Biochemist: The target is 4-hydroxy-2-oxovalerate aldolase from Alphaproteobacteria: MFRPNRLKRLLREKRPARGAWLFMGSPAVTEALAPLGFDALIIDHEHSPGGLETAIHQMRAMAGTGTTVLARLPDNHPAPVRHLLDAGAEGLLAANLESADAADRLVKATRYPPHGIRGAHYTVSRAAGWGAWSWEVAEFGEAETLTIGLIESIRGVDAIPEMAKVPGLDMLFIGPLDLSISAGVPGQYEAPSFKAVLEAAERRILEAGLALGGTTLPGQTADTLFDRGYGFVTLGADVTFLRRGAGLALGQTG

The starting minibinder is: RRPLTREELEEMRRERPRVRTMDDYHALMNRLTAEFRARGPLSDEANDAKLDFYMAIKAELLAR

The two are predicted to dock like this:
């Protein structure tokens, strides 16, 4: 049955939301994680193995749970946007968003004419229950789609005020590793120059009225990020959970 | 973007118990879509209320 985007509602209500990345391209791992109570899981299509059919099996593994289905795009072209939304993704993340024009193109790729360029397929797509809830998708589908840009460069941080003027951009999510590389201090999250860039990004996103997303850095908890104004926080990834769990079973501490 | 009016909320409440079949549901959906569009775009909160109303009716029909 068609469902509200639970993550999008949590963000509007300013309620803390927790997620994780799915890098392994594994429906079985997704099935194991889905009942644990994440607010959202992010199927990675930028760097991870597997194609659209694998992503559909991962989406099936999350079906009937309260978990919002997110996907990170392989690129910002309209075809991947259309394919992932028609497959059943409830929100999309675009890597390295750096301009208002890029944000506008992303949003328009998610929307039907006259609001955008996405071809309507809700009479027969999986996202429409193969036609069983085409009416609901036609009426609510655009409003229930979550559109997220990743901020992971200095240019992206500088562009936040202009990107925030784009109607339909819901969240900016800070990617700290790539941001640190762009800042000239790869992986040095305690460097004063990185902290200044991170704080500028956080401030600009919040002042713009956008939802703020990110991931915990060493020494942080999700609660420390929520206290800073984050609305959505990733706690890790499938691969890191598996390795940590196996390491604990082997008697490793970290 | 606008809230639902008192009249719209009263109509939704009044019509809900009258939906007995999937055909009744589609007819109501079509009529409400046309009426709401004629009065301008809904706020996010109003759209959520409309969606919740719609999904509650469909869940009741499918449970029968």
């Amino acid at each position: 049955m068609f469902r509200p985007n639970r993550l999008k509602r949590l963000l509007r209500e300013k309620r803390p939301a927790r997620g994780a990345w799915l890098f392994m391209g594994s429906p079985a791992v997704t099935e194991a994680l889905a009942p644990l109570g994440f607010d959202a899981l992010i199927i990675d299509h930028e760097h991870s193995p597997g194609g659209l059919e694998t992503a559909i099996h991962q989406m099936r593994a999350m079906a009937g749970t309260g978990t919002t289905v997110l996907a990170r795009l392989p690129d910002n072209h309209p075809a991947p946007v259309r394919h992932l939304l028609d497959a059943g993704a409830e929100g999309l993340l675009a890597a390295n968003l750096e301009s208002a024009d890029a944000a506008d193109r992303l949003v328009k790729a998610t929307r039907y004419p006259p609001h955008g360029i996405r071809g309507a397929h809700y009479t027969v797509s999986r996202a429409a229950g193969w036609g069983a809830w085409s009416w609901e998708v036609a009426e609510f589908g655009e409003a229930e789609t979550l559109t997220i840009g990743l901020i992971e460069s200095i240019r992206g941080v500088d562009a936040i005020p202009e990107m925030a003027k784009v109607p339909g951009l819901d969240m900016l999510f800070i990617g700290p590793l790539d941001l640190s590389i762009s800042a000239g201090v790869p992986g040095q999250y305690e460097a004063p120059s990185f902290k200044a860039v991170l704080e500028a990004a956080e401030r600009r996103i919040l002042e713009a009225g956008l939802a703020l997303g990110g991931t915990t850095l060493p020494g942080q908890t999700a609660d420390t990020l929520f206290d800073r104004g984050y609305g959505f926080v990733t706690l890790g990834a499938d691969v890191t959970f598996l390795r940590r769990g196996a390491g604990l079973a082997l008697g490793q501490t970290g | 973007r606008r809230p639902l009016t008192r009249e719209e909320l009263e109509e939704m409440r009044r019509e809900r118990p009258r939906v007995r079949t999937m055909d009744d549901y589609h007819a109501l959906m079509n009529r409400l879509t046309a009426e709401f569009r004629a009065r301008g775009p809904l706020s996010d909160e109003a759209n959520d209320a409309k969606l919740d109303f719609y999904m509650a009716i469909k869940a009741e029909l499918l449970a029968r």

Structural biologist: Every structure and outcome here is a computed prediction, not a laboratory measurement.

Biochemist: The first round is D44H+D48Q, in binder helix 3. D44 rests against target R12, while D48 forms salt bridges with target R9 and R12. Is binding preserved?

Structural biologist: No, predicted binding is reduced, so the start remains the parent sequence. H44 hydrogen-bonds to target R12, but Q48 keeps only its packing against target R9. Losing charge beside two arginines probably hurts, though the changes aren't separated here.

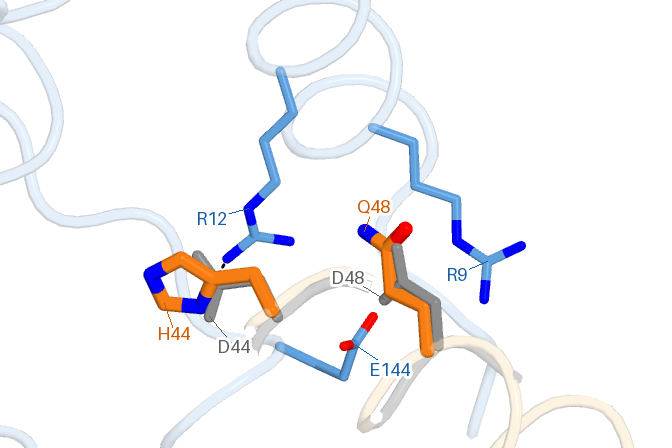
D44H+D48Q near target R9, R12 and E144, with old side chains gray, new ones orange and target residues blue. Each close-up shows one of several predicted models, with close polar atoms joined by dashes; the text follows the consensus of the predictions, so the two can differ.

Biochemist: In binder helix 2, Y25 hydrogen-bonds to target E136 and R37 pairs with target E139. What's Y25Q+R37Q likely to do to binding?

Structural biologist: The prediction is that it diminishes it. Neither glutamine holds a steady target contact. Binder Y54 picks up a hydrogen bond to target E136, apparently too little compensation.

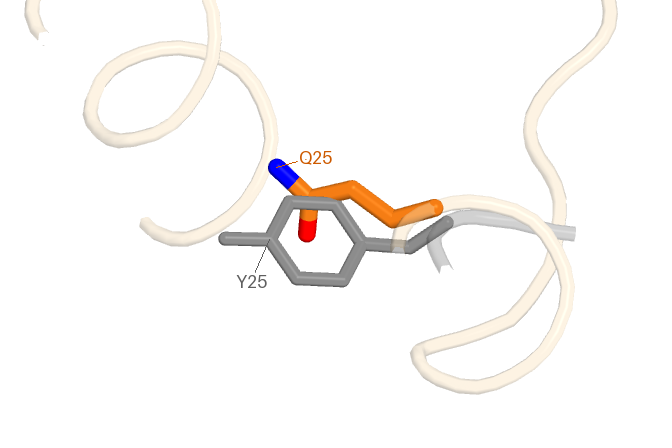
Y25Q, with the old binder laid onto the new pose and no target residue near enough to draw.

Biochemist: R37K alone keeps the positive charge that pairs with target E139. What's its impact on binding strength?

Structural biologist: Predicted strength increases, and R37K joins the parent sequence. K37 has no steady target contact here, so its own contacts don't explain the gain. The benefit may be indirect: binder M29 now meets target F140, and binder M55 and K58 meet target W133.

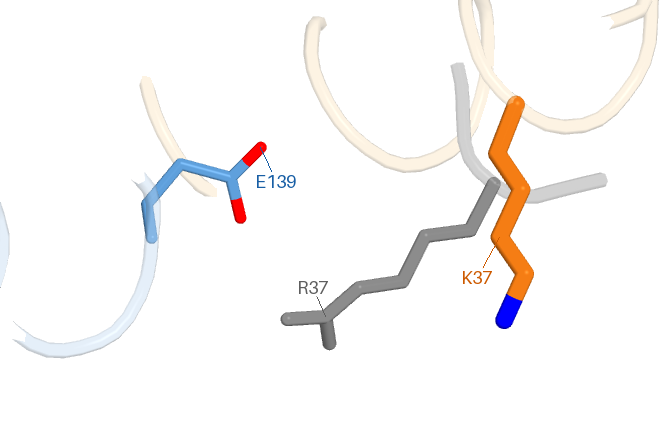
R37K, shown with target E139.

Biochemist: Binder T33 touches target E139, K50 bridges to that glutamate and touches target F140, and L51 sits among target F2, P4, F140 and E144. How does T33Y+K50L+L51M compare with the parent sequence?

Structural biologist: It's expected to underperform by a wide margin. Y33 and M51 keep the same partners, but L50 loses the salt bridge and only grazes target F140. That loss is a plausible cause, though any of the three could contribute.

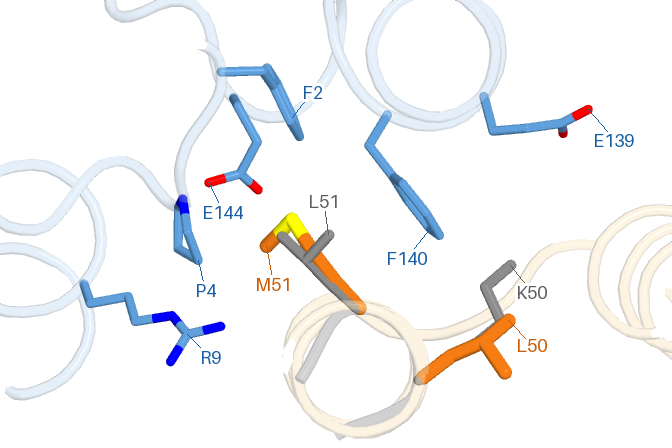
K50L and L51M among target F2, P4, R9, E139, F140 and E144.

Biochemist: Binder Y25 both packs against target E136 and hydrogen-bonds to it. Does Y25H tighten or loosen the modelled complex?

Structural biologist: It loosens the modelled complex. H25 makes no lasting target contact, and binder M29 loses packing too. Histidine, like glutamine, probably can't match the reach of tyrosine's hydroxyl.

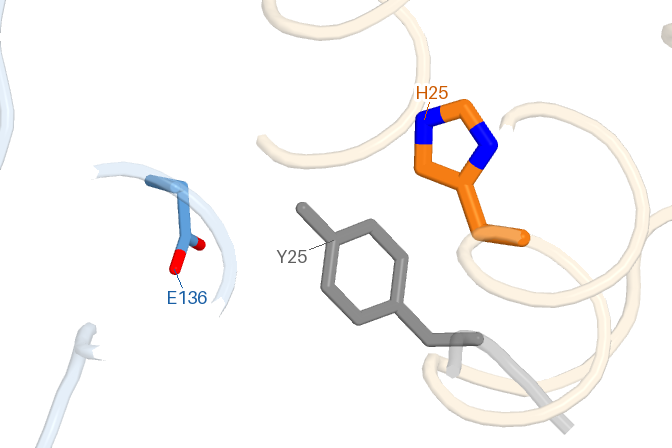
Y25H, shown with target E136.

Biochemist: Binder D48 pairs with target R9 and R12, but also lies near the like-charged target E144. Would a D48N variant lose grip?

Structural biologist: Yes, its predicted grip loosens. N48 still lies against target R9 and hydrogen-bonds to target R12, but the salt bridges are gone. Since the size hardly changes, attraction to the arginines seems to outweigh repulsion from the glutamate.

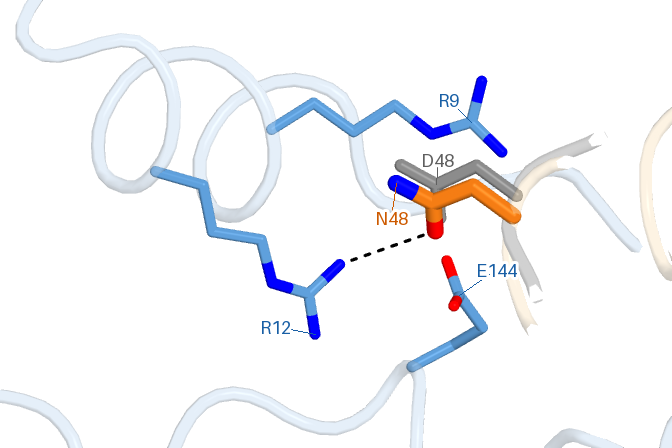
D48N beside target R9, R12 and E144.

Biochemist: In binder helix 3, N47 touches target F140, and M55 touches target F2, P4 and W133. Binder K58 bridges to target E136, lies against W133 and hydrogen-bonds to the backbone of target A132. Does binding survive N47L+M55W+K58I?

Structural biologist: No, predicted binding is greatly reduced. No reliable bound arrangement emerges, so there are no new contacts to interpret. Isoleucine can't make lysine's polar bonds, and tryptophan may crowd its site, but these are guesses.

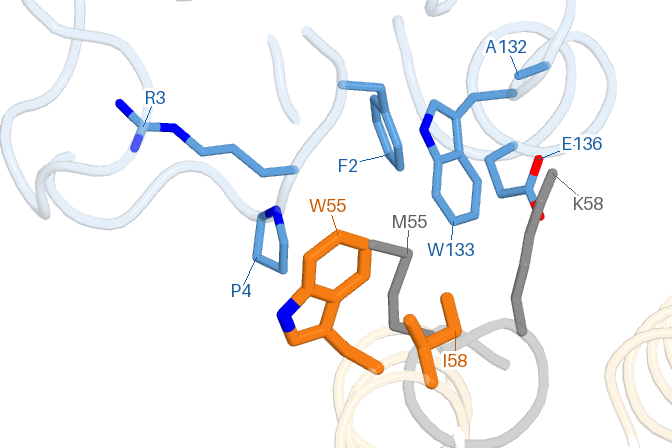
M55W and K58I with target F2, R3, P4, A132, W133 and E136.

Biochemist: What should I expect from D48N+L51R+K58S? It alters the binder's aspartate at target R9 and R12, its leucine at target F2 and F140, and its lysine at target E136.

Structural biologist: Expect much weaker binding. The binder again can't be placed with confidence. D48N is already unfavorable alone, and shortening the lysine while putting charge in a largely hydrophobic patch may add to the cost.

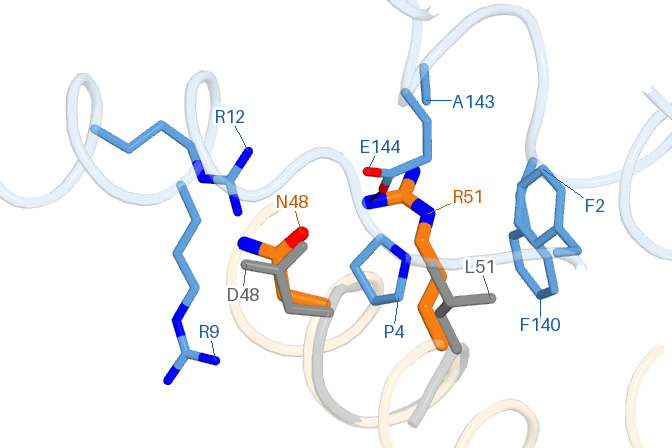
D48N and L51R with target F2, P4, R9, R12, F140, A143 and E144.

Biochemist: Binder H26 leans on target W135, and L51 occupies the patch at target F2, P4, F140 and E144. What's the impact of H26R+L51R?

Structural biologist: Computed binding strength decreases sharply. R26 still touches target W135. R51 gains a salt bridge to target E144 but leaves F2, and binder D48 loses its bridge to target R9. The patch may prefer a hydrophobic residue, although H26R could share the blame.

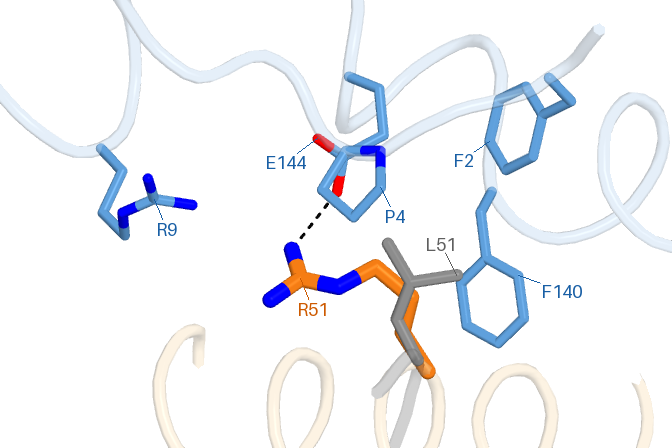
L51R among target F2, P4, R9, F140 and E144.

Biochemist: Weigh Y25R+H26F+K50L against the parent sequence, where Y25 bonds to target E136, H26 touches target W135, and K50 engages target E139 and F140.

Structural biologist: It's predicted to fall far short. R25 forms a salt bridge with target E136, but F26 only brushes target A132 and E136. L50 keeps target F140 and loses E139. Both K50L variants fare poorly, which suggests that the charge matters without isolating it.

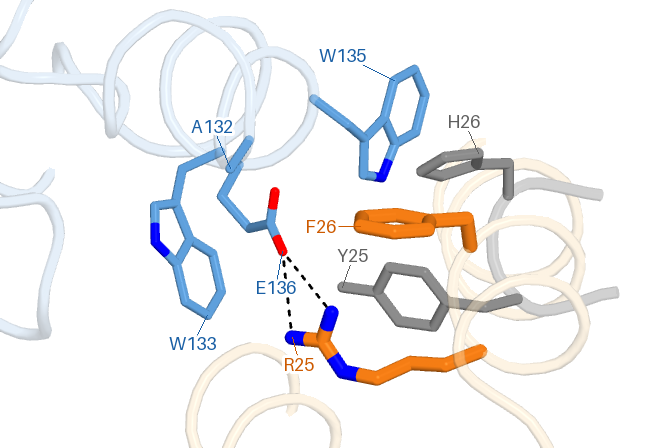
Y25R and H26F with target A132, W133, W135 and E136.

Biochemist: In binder helix 3, A49 has no stable target contact, while K50 pairs with target E139 and lies against F140. Is the complex tighter or looser with A49E+K50R?

Structural biologist: The modelled complex tightens, and both changes join R37K in the parent sequence. E49 has no steady target partner, and R50 keeps lysine's partners. Arginine's broad charged group may fit them better, or E49 may stabilize the helix; the contacts don't settle it.

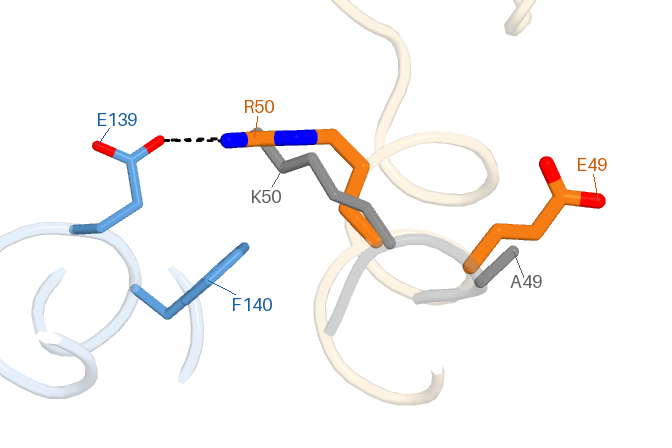
A49E+K50R with target E139 and F140.

Biochemist: Binder T33 now only grazes target E139, while K58 engages target A132, W133 and E136. Would T33R+K58M lose grip?

Structural biologist: Yes, its grip is predicted to loosen greatly. R33 gains a salt bridge to target E139, but M58 retains only packing against target W133. The new bridge apparently can't replace lysine's polar bonds.

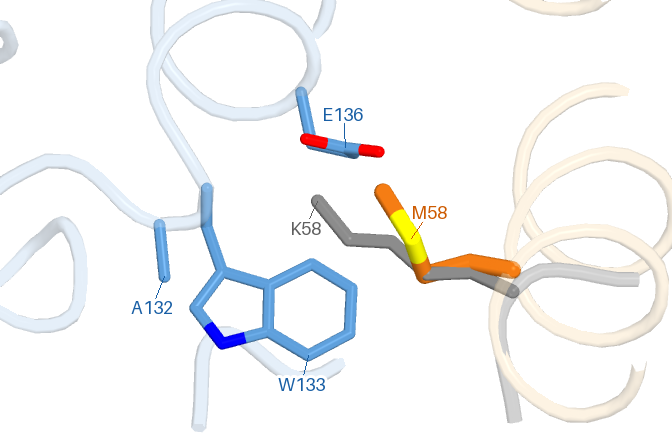
K58M with target A132, W133 and E136.

Biochemist: Binder R50 bridges to target E139 and rests on target F140. Is binding preserved with R50M?

Structural biologist: No, it's reduced in the prediction. M50 still rests on target F140, but the bridge disappears, and binder M29 loses target E139 and F140. Packing alone seems insufficient at position 50.

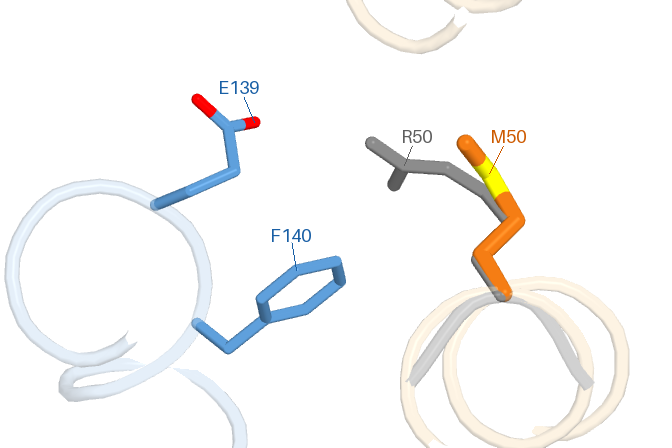
R50M beside target E139 and F140.

Biochemist: What's K58M likely to do alone, given that lysine's bonds to target A132 and E136 and its packing against target W133?

Structural biologist: It's predicted to diminish binding greatly. M58 loses those partners and touches only target M1. Methionine is similarly long and flexible, so the missing charged tip is the likely reason. This change could also account for the T33R+K58M result.

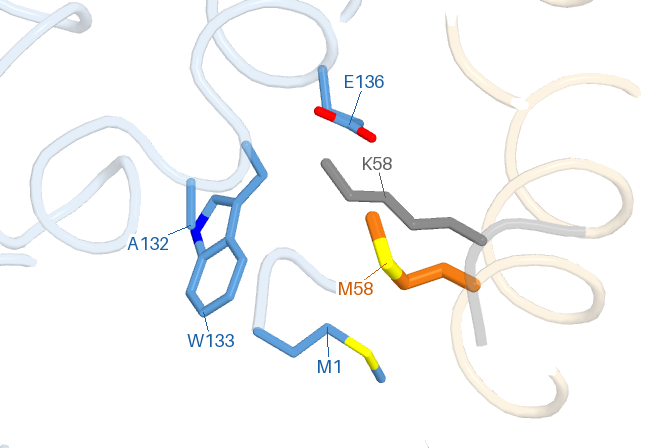
K58M with target M1, A132, W133 and E136.

Biochemist: And the impact of H26F+K58H? Binder H26 sits against target W135, and K58 against target A132, W133 and E136.

Structural biologist: Predicted binding strength decreases. F26 scarcely reaches target W135. H58 touches target W133 and hydrogen-bonds to E136, but lacks the salt bridge and backbone bond. Keeping a polar link may explain why the drop is milder than with methionine.

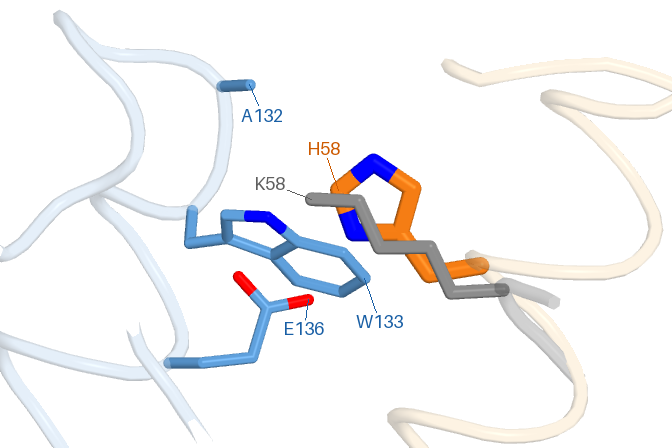
K58H with target A132, W133 and E136.

Biochemist: Binder M29 lies against target W135, E139 and F140, T33 grazes target E139, and M55 meets target F2 and W133. How does M29F+T33N+M55F compare with the parent sequence?

Structural biologist: It's predicted to outperform it, and all three changes are kept. F29 covers target W135, E136 and E139, while N33 stays marginal. F55 contacts target R3, P4 and W133, and binder A59 also reaches that tryptophan. Aromatic rings may suit the target's tryptophans, but no single change can take the credit.

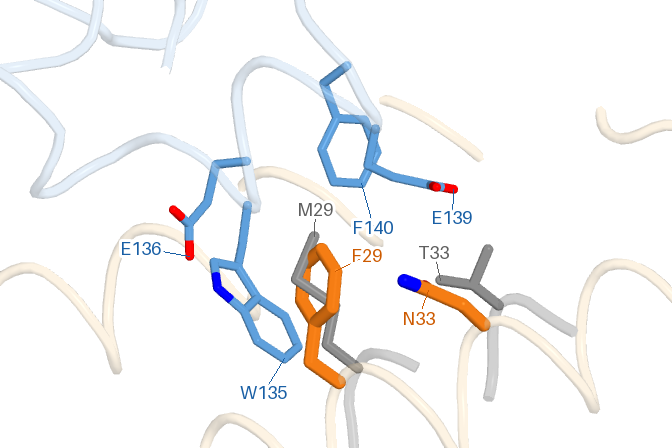
M29F and T33N with target W135, E136, E139 and F140.

Biochemist: Which design is best overall?

Structural biologist: The one carrying M29F+T33N+R37K+A49E+K50R+M55F, predicted to bind far better than the start. Its interface is confidently modelled, with K37 now bridging to target E139. Its sequence is: RRPLTREELEEMRRERPRVRTMDDYHALFNRLNAEFKARGPLSDEANDERLDFYFAIKAELLAR

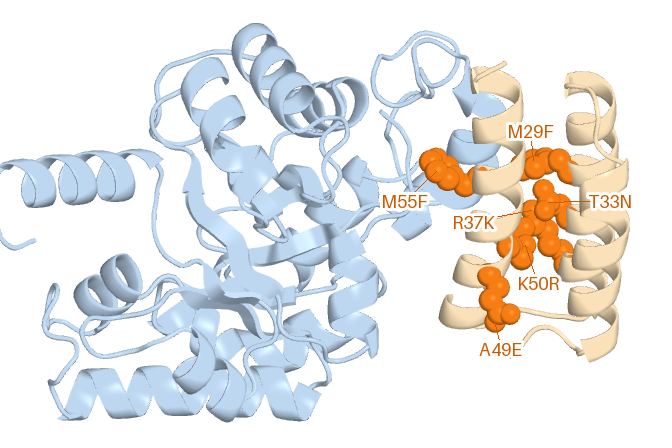
The whole final complex, with the target pale blue, the binder pale orange and side chains that differ from the start as orange spheres.

Biochemist: What does this target want from a binder?

Structural biologist: The predictions favor matched charges around hydrophobic packing. Single changes support lysine at binder position 58 for target E136 and the A132 backbone, a positive residue at 50 for target E139, aspartate at 48 for target R9 and R12, and tyrosine at 25 for target E136.

Less directly, they favor leucine at binder position 51 against target F2, P4 and F140, and phenylalanines at 29 and 55 beside target W135 and W133. They disfavor neutralizing binder positions 48, 50 and especially 58, shortening the side chain at 25, and trading established contacts for a new salt bridge.